# Mutating a minibinder against a STAS/SEC14 domain-containing protein

The target was a STAS/SEC14 domain-containing protein from Desulfobacteraceae bacterium IS3.

Target sequence: MQRIAENEFYSIKMDEKKNRMYLTMSGYWKKASDFPNFMEDMRKALKQISKGFTILVTIVNMKVPSDEIAELHTKAQIECVQAGLRKTAEIVPSAMLRLSTKRMSQQSGMTMKQFDNPQEAETWLDQQAK

Starting binder sequence: MSLVEDIKEAIEHYKEIKEHPEGYAPSKVFSAEETIEFLKEQIKKIAGDPEKVIEVLKELYELYKENPEVAKELLKVAKEGIEEALS

Structure prediction before any mutation:
Amino acid sequence: MQRIAENEFYSIKMDEKKNRMYLTMSGYWKKASDFPNFMEDMRKALKQISKGFTILVTIVNMKVPSDEIAELHTKAQIECVQAGLRKTAEIVPSAMLRLSTKRMSQQSGMTMKQFDNPQEAETWLDQQAK
Amino acid sequence: MSLVEDIKEAIEHYKEIKEHPEGYAPSKVFSAEETIEFLKEQIKKIAGDPEKVIEVLKELYELYKENPEVAKELLKVAKEGIEEALS
């Protein structure tokens, strides 16, 4: 597994064998200007994937974002879809966040399913990669 | 997350909306109205559990120290949720 980025607020890792990106996000994201490298880091990962890739998103201790941050995350999702994203599995512990991320996926066209369990999410993604 | 953690998150989100309304358009991410409805729904689910109700009241008391007007609004919502659950 290759590490693309890692800091207090997010990490991006790639598993070339599975053609899978692992995105972890945490904390309170208030302003897009506080995360100037987020899109660049996502694009680094996208340059290393093949079409039909999958993503596992893990949300840890994150609050419902501002409109500005929701726009940033939606932009990232659109770029993933344009790069050939097949399916996304999300692990989101907050009920409010689950509703928010569902709205974002509808806006971006990203197809996603939410799970409580990382093994369940991985199994589902393995089935989708076929 | 537990129901009480969902309630605490909703309380914090409502406070954030009221203190910084410019960042939270009604048609975007969880409006003030949606947050109130979500909060009332969760309070109805805990209305029969005195320990969970006490935890929520503690959270509202902490909010009252920082923003008494928002805390009063949310106390009214909590009261309405409990009354609806008991009716």
């Amino acid at each position: 597994m290759q590490r693309i980025a890692e800091n207090e607020f997010y990490s991006i890792k790639m598993d070339e064998k599975k053609n899978r990106m692992y995105l972890t996000m945490s904390g309170y994201w208030k302003k897009a200007s506080d995360f100037p490298n987020f899109m660049e880091d996502m694009r680094k990962a996208l340059k290393q994937i093949s079409k039909g890739f999958t993503i596992l998103v893990t949300i840890v201790n994150m609050k419902v974002p501002s409109d500005e941050i929701a726009e940033l995350h939606t932009k990232a999702q659109i770029e993933c879809v344009q790069a050939g994203l097949r399916k996304t599995a999300e692990i989101v512990p907050s009920a409010m966040l689950r509703l928010s991320t569902k709205r974002m996926s509808q806006q971006s066209g990203m197809t996603m399913k939410q799970f409580d369990n990382p093994q369940e999410a991985e199994t589902w993604l393995d089935q989708q990669a076929k | 997350m537990s129901l009480v953690e969902d309630i605490k998150e909703a309380i914090e989100h409502y406070k954030e909306i009221k203190e910084h309304p410019e960042g939270y358009a009604p048609s975007k991410v969880f409006s003030a109205e949606e947050t109130i409805e979500f909060l009332k729904e969760q309070i109805k689910k805990i209305a029969g559990d005195p320990e969970k109700v006490i935890e929520v009241l503690k959270e509202l008391y902490e909010l009252y120290k920082e923003n008494p007007e928002v805390a009063k609004e949310l106390l009214k919502v909590a009261k309405e949720g409990i009354e609806e659950a008991l009716s």

All structures and effects on binding described here were predicted by computer rather than measured in a laboratory.

Step 1. With K28A/V29E/F30E installed, the design was predicted to be an inferior binder. In the starting binder's loop, Lys28 had formed a salt bridge with the target's Glu71, and Phe30 had rested against the target's Met96 and Leu99. The variant could not be placed reliably on the target. Adding negative charge near the target's Asp67 and its nonpolar residues may have been costly. The starting design remained the baseline.

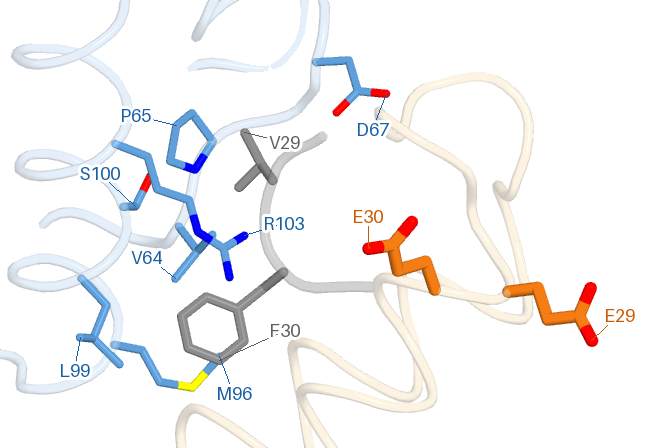
V29E and F30E, overlaid on the earlier design's pose, near the target's Asp67, Met96 and Leu99, with old side chains gray, new ones orange and target residues blue. Throughout, dashed lines are the polar contacts of just the one model drawn; only those that persist from model to model count as bonds in the text.

Step 2. Predicted binding after E12R/F30Y/E34F was reduced, and the baseline stood. The binder's Glu12, in helix 1, had only grazed the target's Lys63, but Glu34, in helix 2, had formed a salt bridge with the target's Arg103. No dependable pose emerged. Phenylalanine cannot supply that charge pairing, although its effect could not be separated from the other mutations.

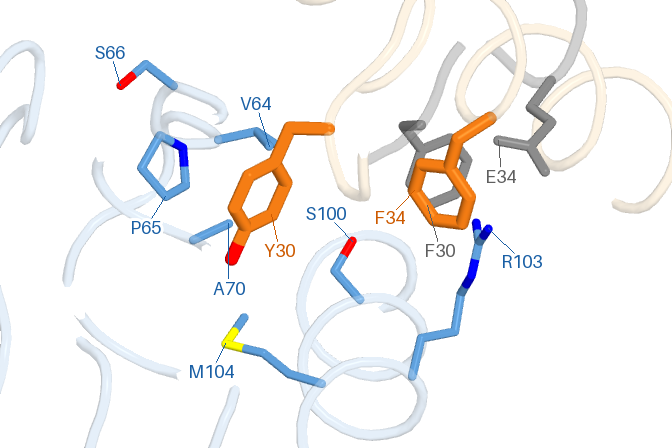
F30Y and E34F with the target's Val64, Ser100, Arg103 and Met104.

Step 3. The D6E variant was predicted to bind more strongly. Asp6, in the binder's helix 1, had hardly reached the target's Ser94 and Ala95, whereas Glu6 lay against both and hydrogen-bonded to the backbone of Ala95. The extra methylene probably brought the same carboxylate within reach. Meanwhile, the binder's Val29 switched its backbone hydrogen bond from the target's Asp67 to Arg103. D6E entered the baseline.

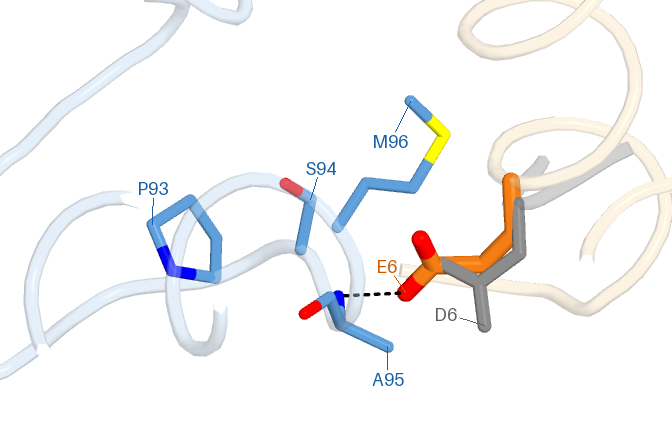
D6E beside the target's Pro93, Ser94, Ala95 and Met96.

Step 4. When the binder took on E12A/A25M/V29F, its modelled engagement with the target was impaired. Ala12 lost the contact with the target's Lys63, and Met25 lost the backbone hydrogen bond to the target's Asp67. Phe29 spread across the target's Asp67, Ala70, Glu71, Met104 and Gln107, but gave up the backbone bond to Arg103. The added nonpolar contact apparently did not repay these losses, and the baseline was kept.

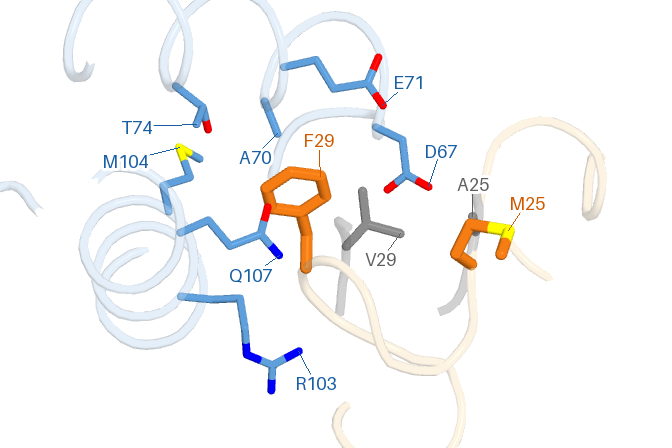
V29F and A25M with the target's Asp67, Ala70, Glu71, Met104 and Gln107.

Step 5. Computed binding with E9M/P26L/V29G improved greatly. In the binder's helix 1, Glu9 had hydrogen-bonded to the target's Ser94; Met9 instead nestled against Val64, Ser94, Met96 and Leu97, a largely nonpolar patch suited to a flexible hydrophobic side chain. In the binder's loop, Leu26, which has the amide hydrogen that proline lacks, made a backbone hydrogen bond to the target's Asp67, as did Ser27. Gly29 bonded through its backbone to the target's Ser100. The binder's Glu6 also gained hydrogen bonds to the target's Ser94 and the Met96 backbone. No mutation could claim the credit alone, and all three joined the baseline.

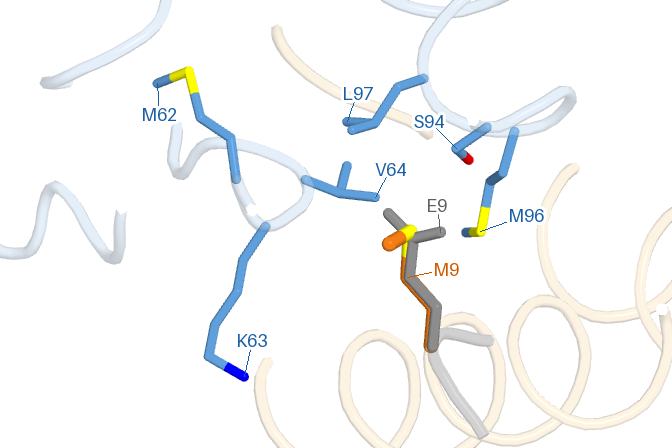
E9M among the target's Val64, Ser94, Met96 and Leu97.

Step 6. Checked in silico, G23N/D49S/K58E looked like a major downgrade. The binder's Asn23 kept the loop's backbone hydrogen bond to the target's Asp67, while positions 49 and 58 had no lasting target contact before or after. Yet the binder's Glu6 lost its bond to the target's Met96 backbone, and Met9 slipped off the target's Val64 and Ser94. The contacts did not reveal why helix 1 was affected. The baseline stayed.

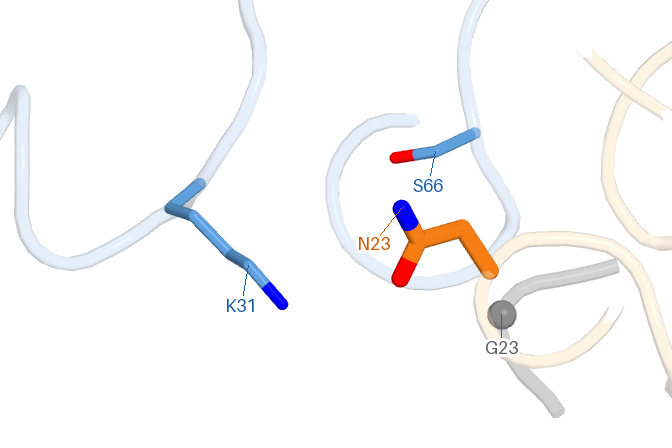
G23N with the target's Lys31 and Ser66.

Step 7. With G23N/A25K/L39I in place, the design was expected to be a much poorer binder and was set aside. Asn23 and Lys25 kept their backbone bonds to the target's Asp67, and Ile39, in helix 2, stayed clear of the target as leucine had. However, the binder's Ser27 and Lys28 lost their backbone bonds to Asp67, and Met9 left the target's Val64. Although Gly29 gained a bond to the target's Arg103, the loop's hold seemed to have loosened.

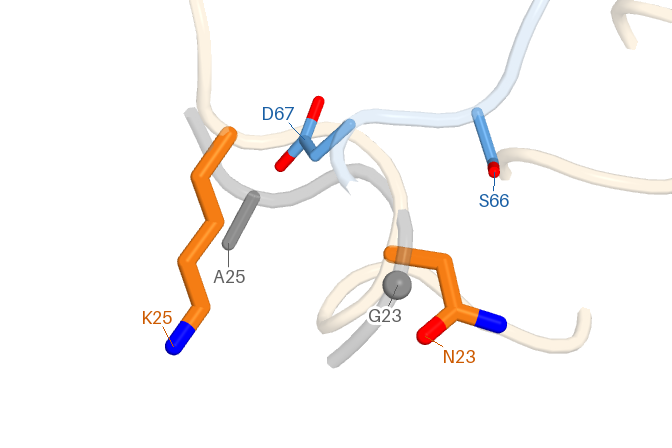
G23N and A25K next to the target's Ser66 and Asp67.

Step 8. Predicted binding after M1T/M9L/E34W fell sharply, leaving the baseline unchanged. The binder's Thr1 still hydrogen-bonded to the target's Pro93 backbone. Leu9 stayed on the nonpolar patch but traded the target's Ser94 for Met62 and Lys63. Trp34 leaned on the target's Met96 and Leu99 at the expense of the Arg103 salt bridge. The binder's Glu6 and Lys28 also lost hydrogen bonds, so extra hydrophobic contact may have been a poor exchange for polar pairings.

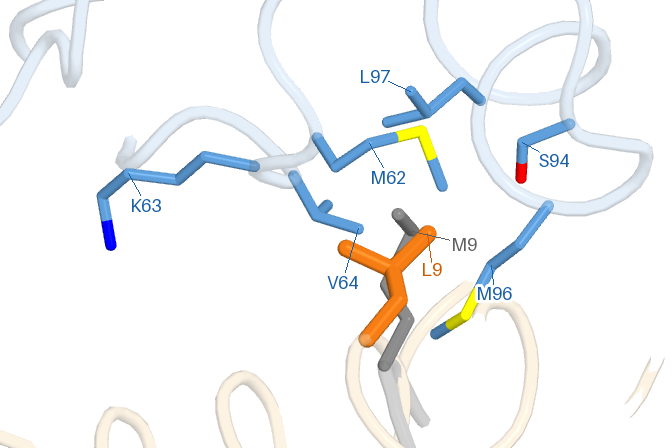
M9L with the target's Met62, Lys63, Val64, Met96 and Leu97.

Step 9. The H13F/E22G/E34P variant was predicted to bind far less strongly and was dropped. The binder's His13, in helix 1, had lain against the target's Val64 and Met96, while Glu22, in the loop, had no persistent contact. The variant's placement was uncertain. Proline at 34 removed the charge facing the target's Arg103 and may also have distorted helix 2.

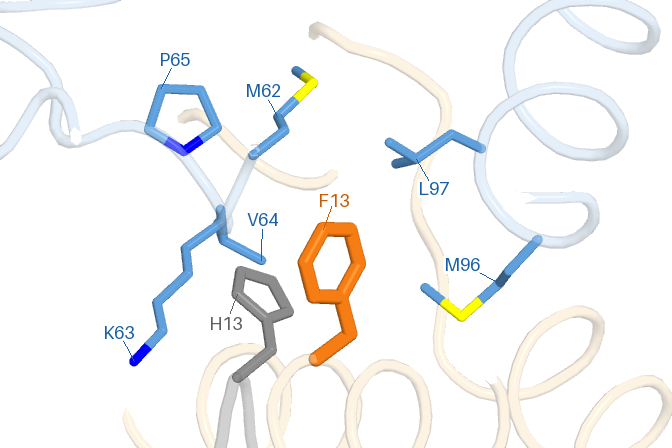
H13F near the target's Val64, Pro65, Met96 and Leu97.

Step 10. Once the binder took on M9R/Y24E/E34F, its computed engagement was severely impaired. No reliable complex was obtained, but the old contacts suggested possible causes. Arginine put a charge where Met9 had met a nonpolar patch, glutamate replaced the Tyr24 ring that had rested on the target's Ser66, and the target's Arg103 again lost its acidic partner. The baseline was retained.

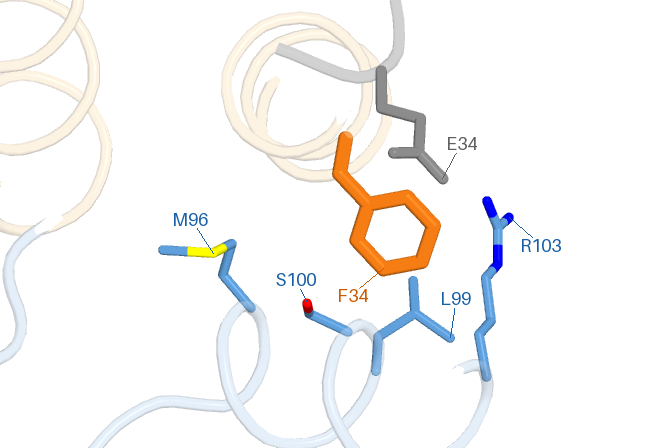
E34F with the target's Met96, Leu99, Ser100 and Arg103.

Step 11. Modelled binding with G23N alone worsened, so the baseline stood. The backbone bond to the target's Asp67 survived, but the binder's Glu6 lost its bond to the target's Met96 backbone, and Phe30 moved off the target's Ser100. Asparagine allows fewer backbone conformations than glycine and may have shifted this version of the loop. The drop was smaller than in steps 6 and 7, suggesting that the accompanying mutations had added to the cost there.

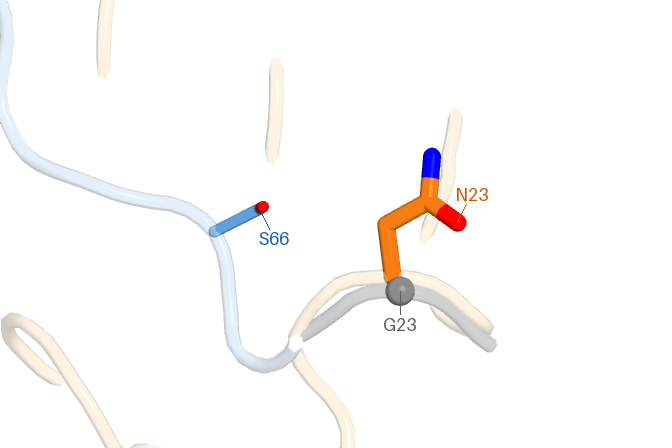
G23N beside the target's Ser66.

Step 12. Evaluated computationally, Q42F looked like a steep downgrade and was not kept. Gln42, in the binder's helix 2, had made no stable target contact, and Phe42 only brushed the target's Ala95. The binder's Gly29 lost its backbone bond to the target's Ser100. The ring thus added little packing, but these small changes did not fully explain the size of the drop.

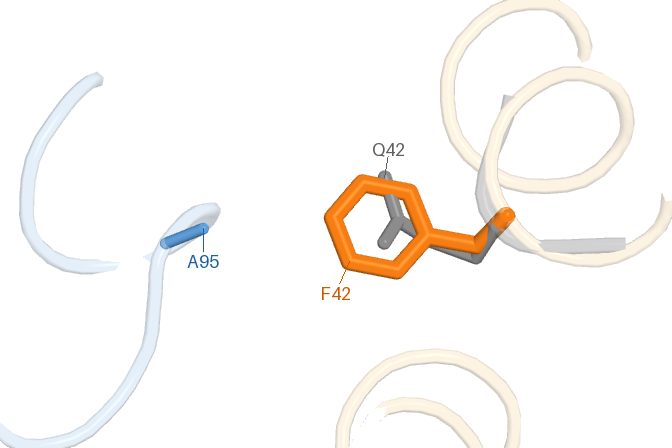
Q42F near the target's Ala95.

Step 13. With E16H/A25W/F30Q installed, the design was predicted to be a far weaker binder. The binder's Glu16, in helix 1, had only skimmed the target's Tyr28. The variant had no trustworthy pose. Tryptophan may have crowded the loop around the target's Asp67, and polar glutamine was probably a poor substitute for Phe30 against the target's Met96 and Leu99. The baseline did not change.

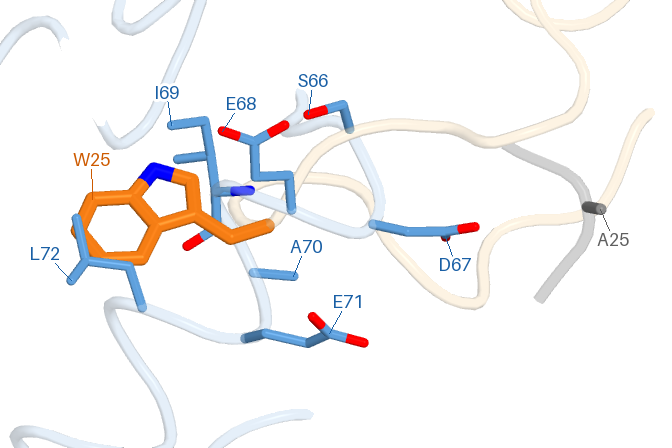
A25W, overlaid on the earlier design's pose, near the target's Ser66, Asp67, Glu68 and Glu71.

Step 14. Computed binding after E12L/S27T/F30Y was greatly reduced, and none of these mutations was kept. Leu12 still touched the target's Lys63 but could not form the salt bridge that Glu12 had made in the baseline. Thr27 lost serine's backbone bonds to the target's Asp67 and Arg103, and the binder's Lys28 also came away from Asp67. Tyr30 stayed on the target's Met96 and Leu99 but left Ser100. Threonine's branched side chain may have disturbed the loop, though it was not tested alone.

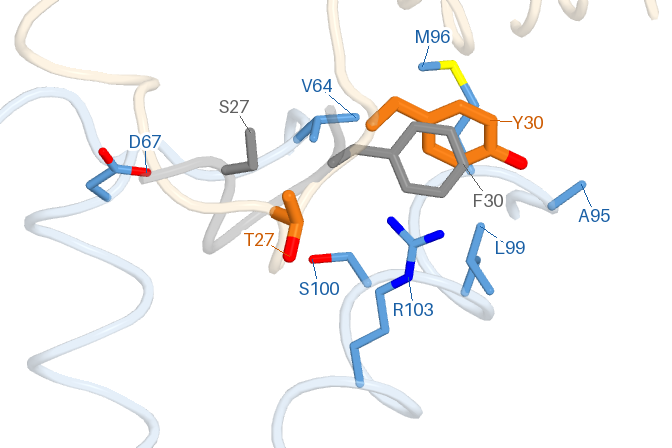
F30Y and S27T with the target's Asp67, Met96, Leu99 and Arg103.

Step 15. The G23N/A25H/F30M variant was predicted to bind more strongly. The binder's Asn23 and His25 preserved the backbone bonds to the target's Asp67. Met30 covered the target's Met96 and Leu99 as phenylalanine had, without touching Ser100. No new contact explained the gain, though flexible methionine may have fitted this surface more easily. Because G23N alone had been unfavorable, the benefit presumably came from A25H, F30M or the combination. All three entered the baseline.

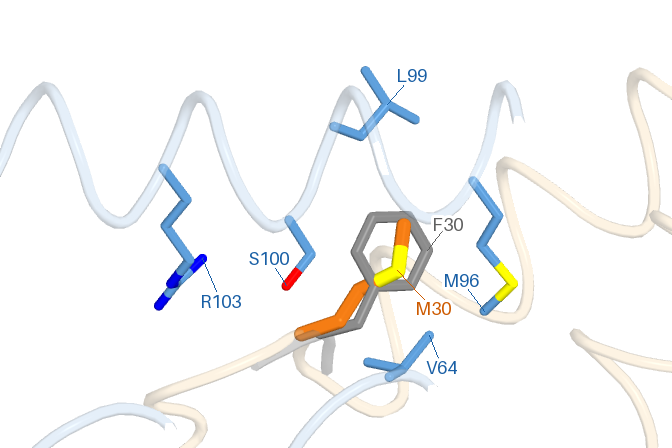
F30M with the target's Val64, Met96, Leu99 and Ser100.

Step 16. When the binder took on E6I, its predicted engagement was heavily impaired. Glu6 had hydrogen-bonded to the target's Ser94 and to the backbone of Ala95 and Met96. An isoleucine side chain cannot accept such bonds, and the variant could not be positioned with confidence. Together with step 3, this suggested that the site needed both a polar tip and sufficient reach. The baseline kept Glu6.

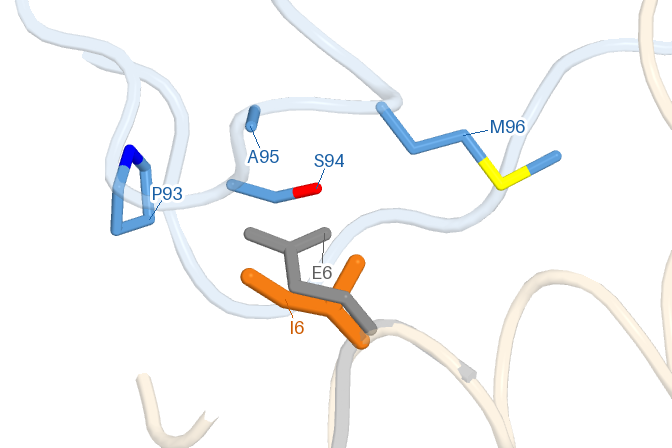
E6I, overlaid on the earlier design's pose, beside the target's Pro93, Ser94, Ala95 and Met96.

The best design overall came from step 15 and carried D6E/E9M/G23N/A25H/P26L/V29G/F30M. It was predicted to bind far better than the starting design, with a confidently modelled interface.

Final binder sequence: MSLVEEIKMAIEHYKEIKEHPENYHLSKGMSAEETIEFLKEQIKKIAGDPEKVIEVLKELYELYKENPEVAKELLKVAKEGIEEALS

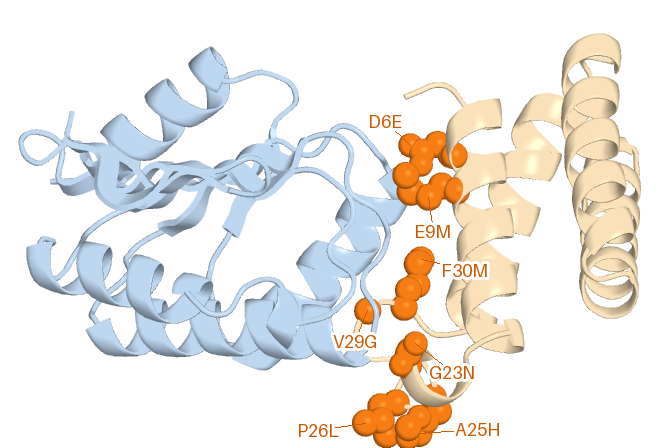
The whole final complex, with the target pale blue, the binder pale orange and the side chains that differ from the start as orange spheres.

The predictions favored a binder that combined polar anchors with nonpolar cover. The clearest preference was glutamate at binder position 6, reaching the target's Ser94 and the backbone of Ala95 and Met96. The target's hydrophobic surface around Val64, Met96, Leu97 and Leu99 was covered by the binder's Met9, His13, Met30 and Phe38. Methionine appeared to suit positions 9 and 30, although both arrived with other mutations.

The predictions also favored a binder loop, from positions 23 to 28, that presented its backbone to the target's Asp67, with leucine at 26, serine at 27 and glycine following at 29. Charge pairs completed the interface, joining the binder's Lys28 to the target's Glu71 and the binder's Glu34 to the target's Arg103.

Among single mutations, the predictions argued against aspartate or isoleucine at binder position 6, phenylalanine at 42, and G23N without its partners. More tentatively, since the evidence came from combinations, they argued against replacing Glu12 or Glu34, placing arginine at 9, using a polar or charged side chain at 30, or putting large aromatic rings at 25 or 29.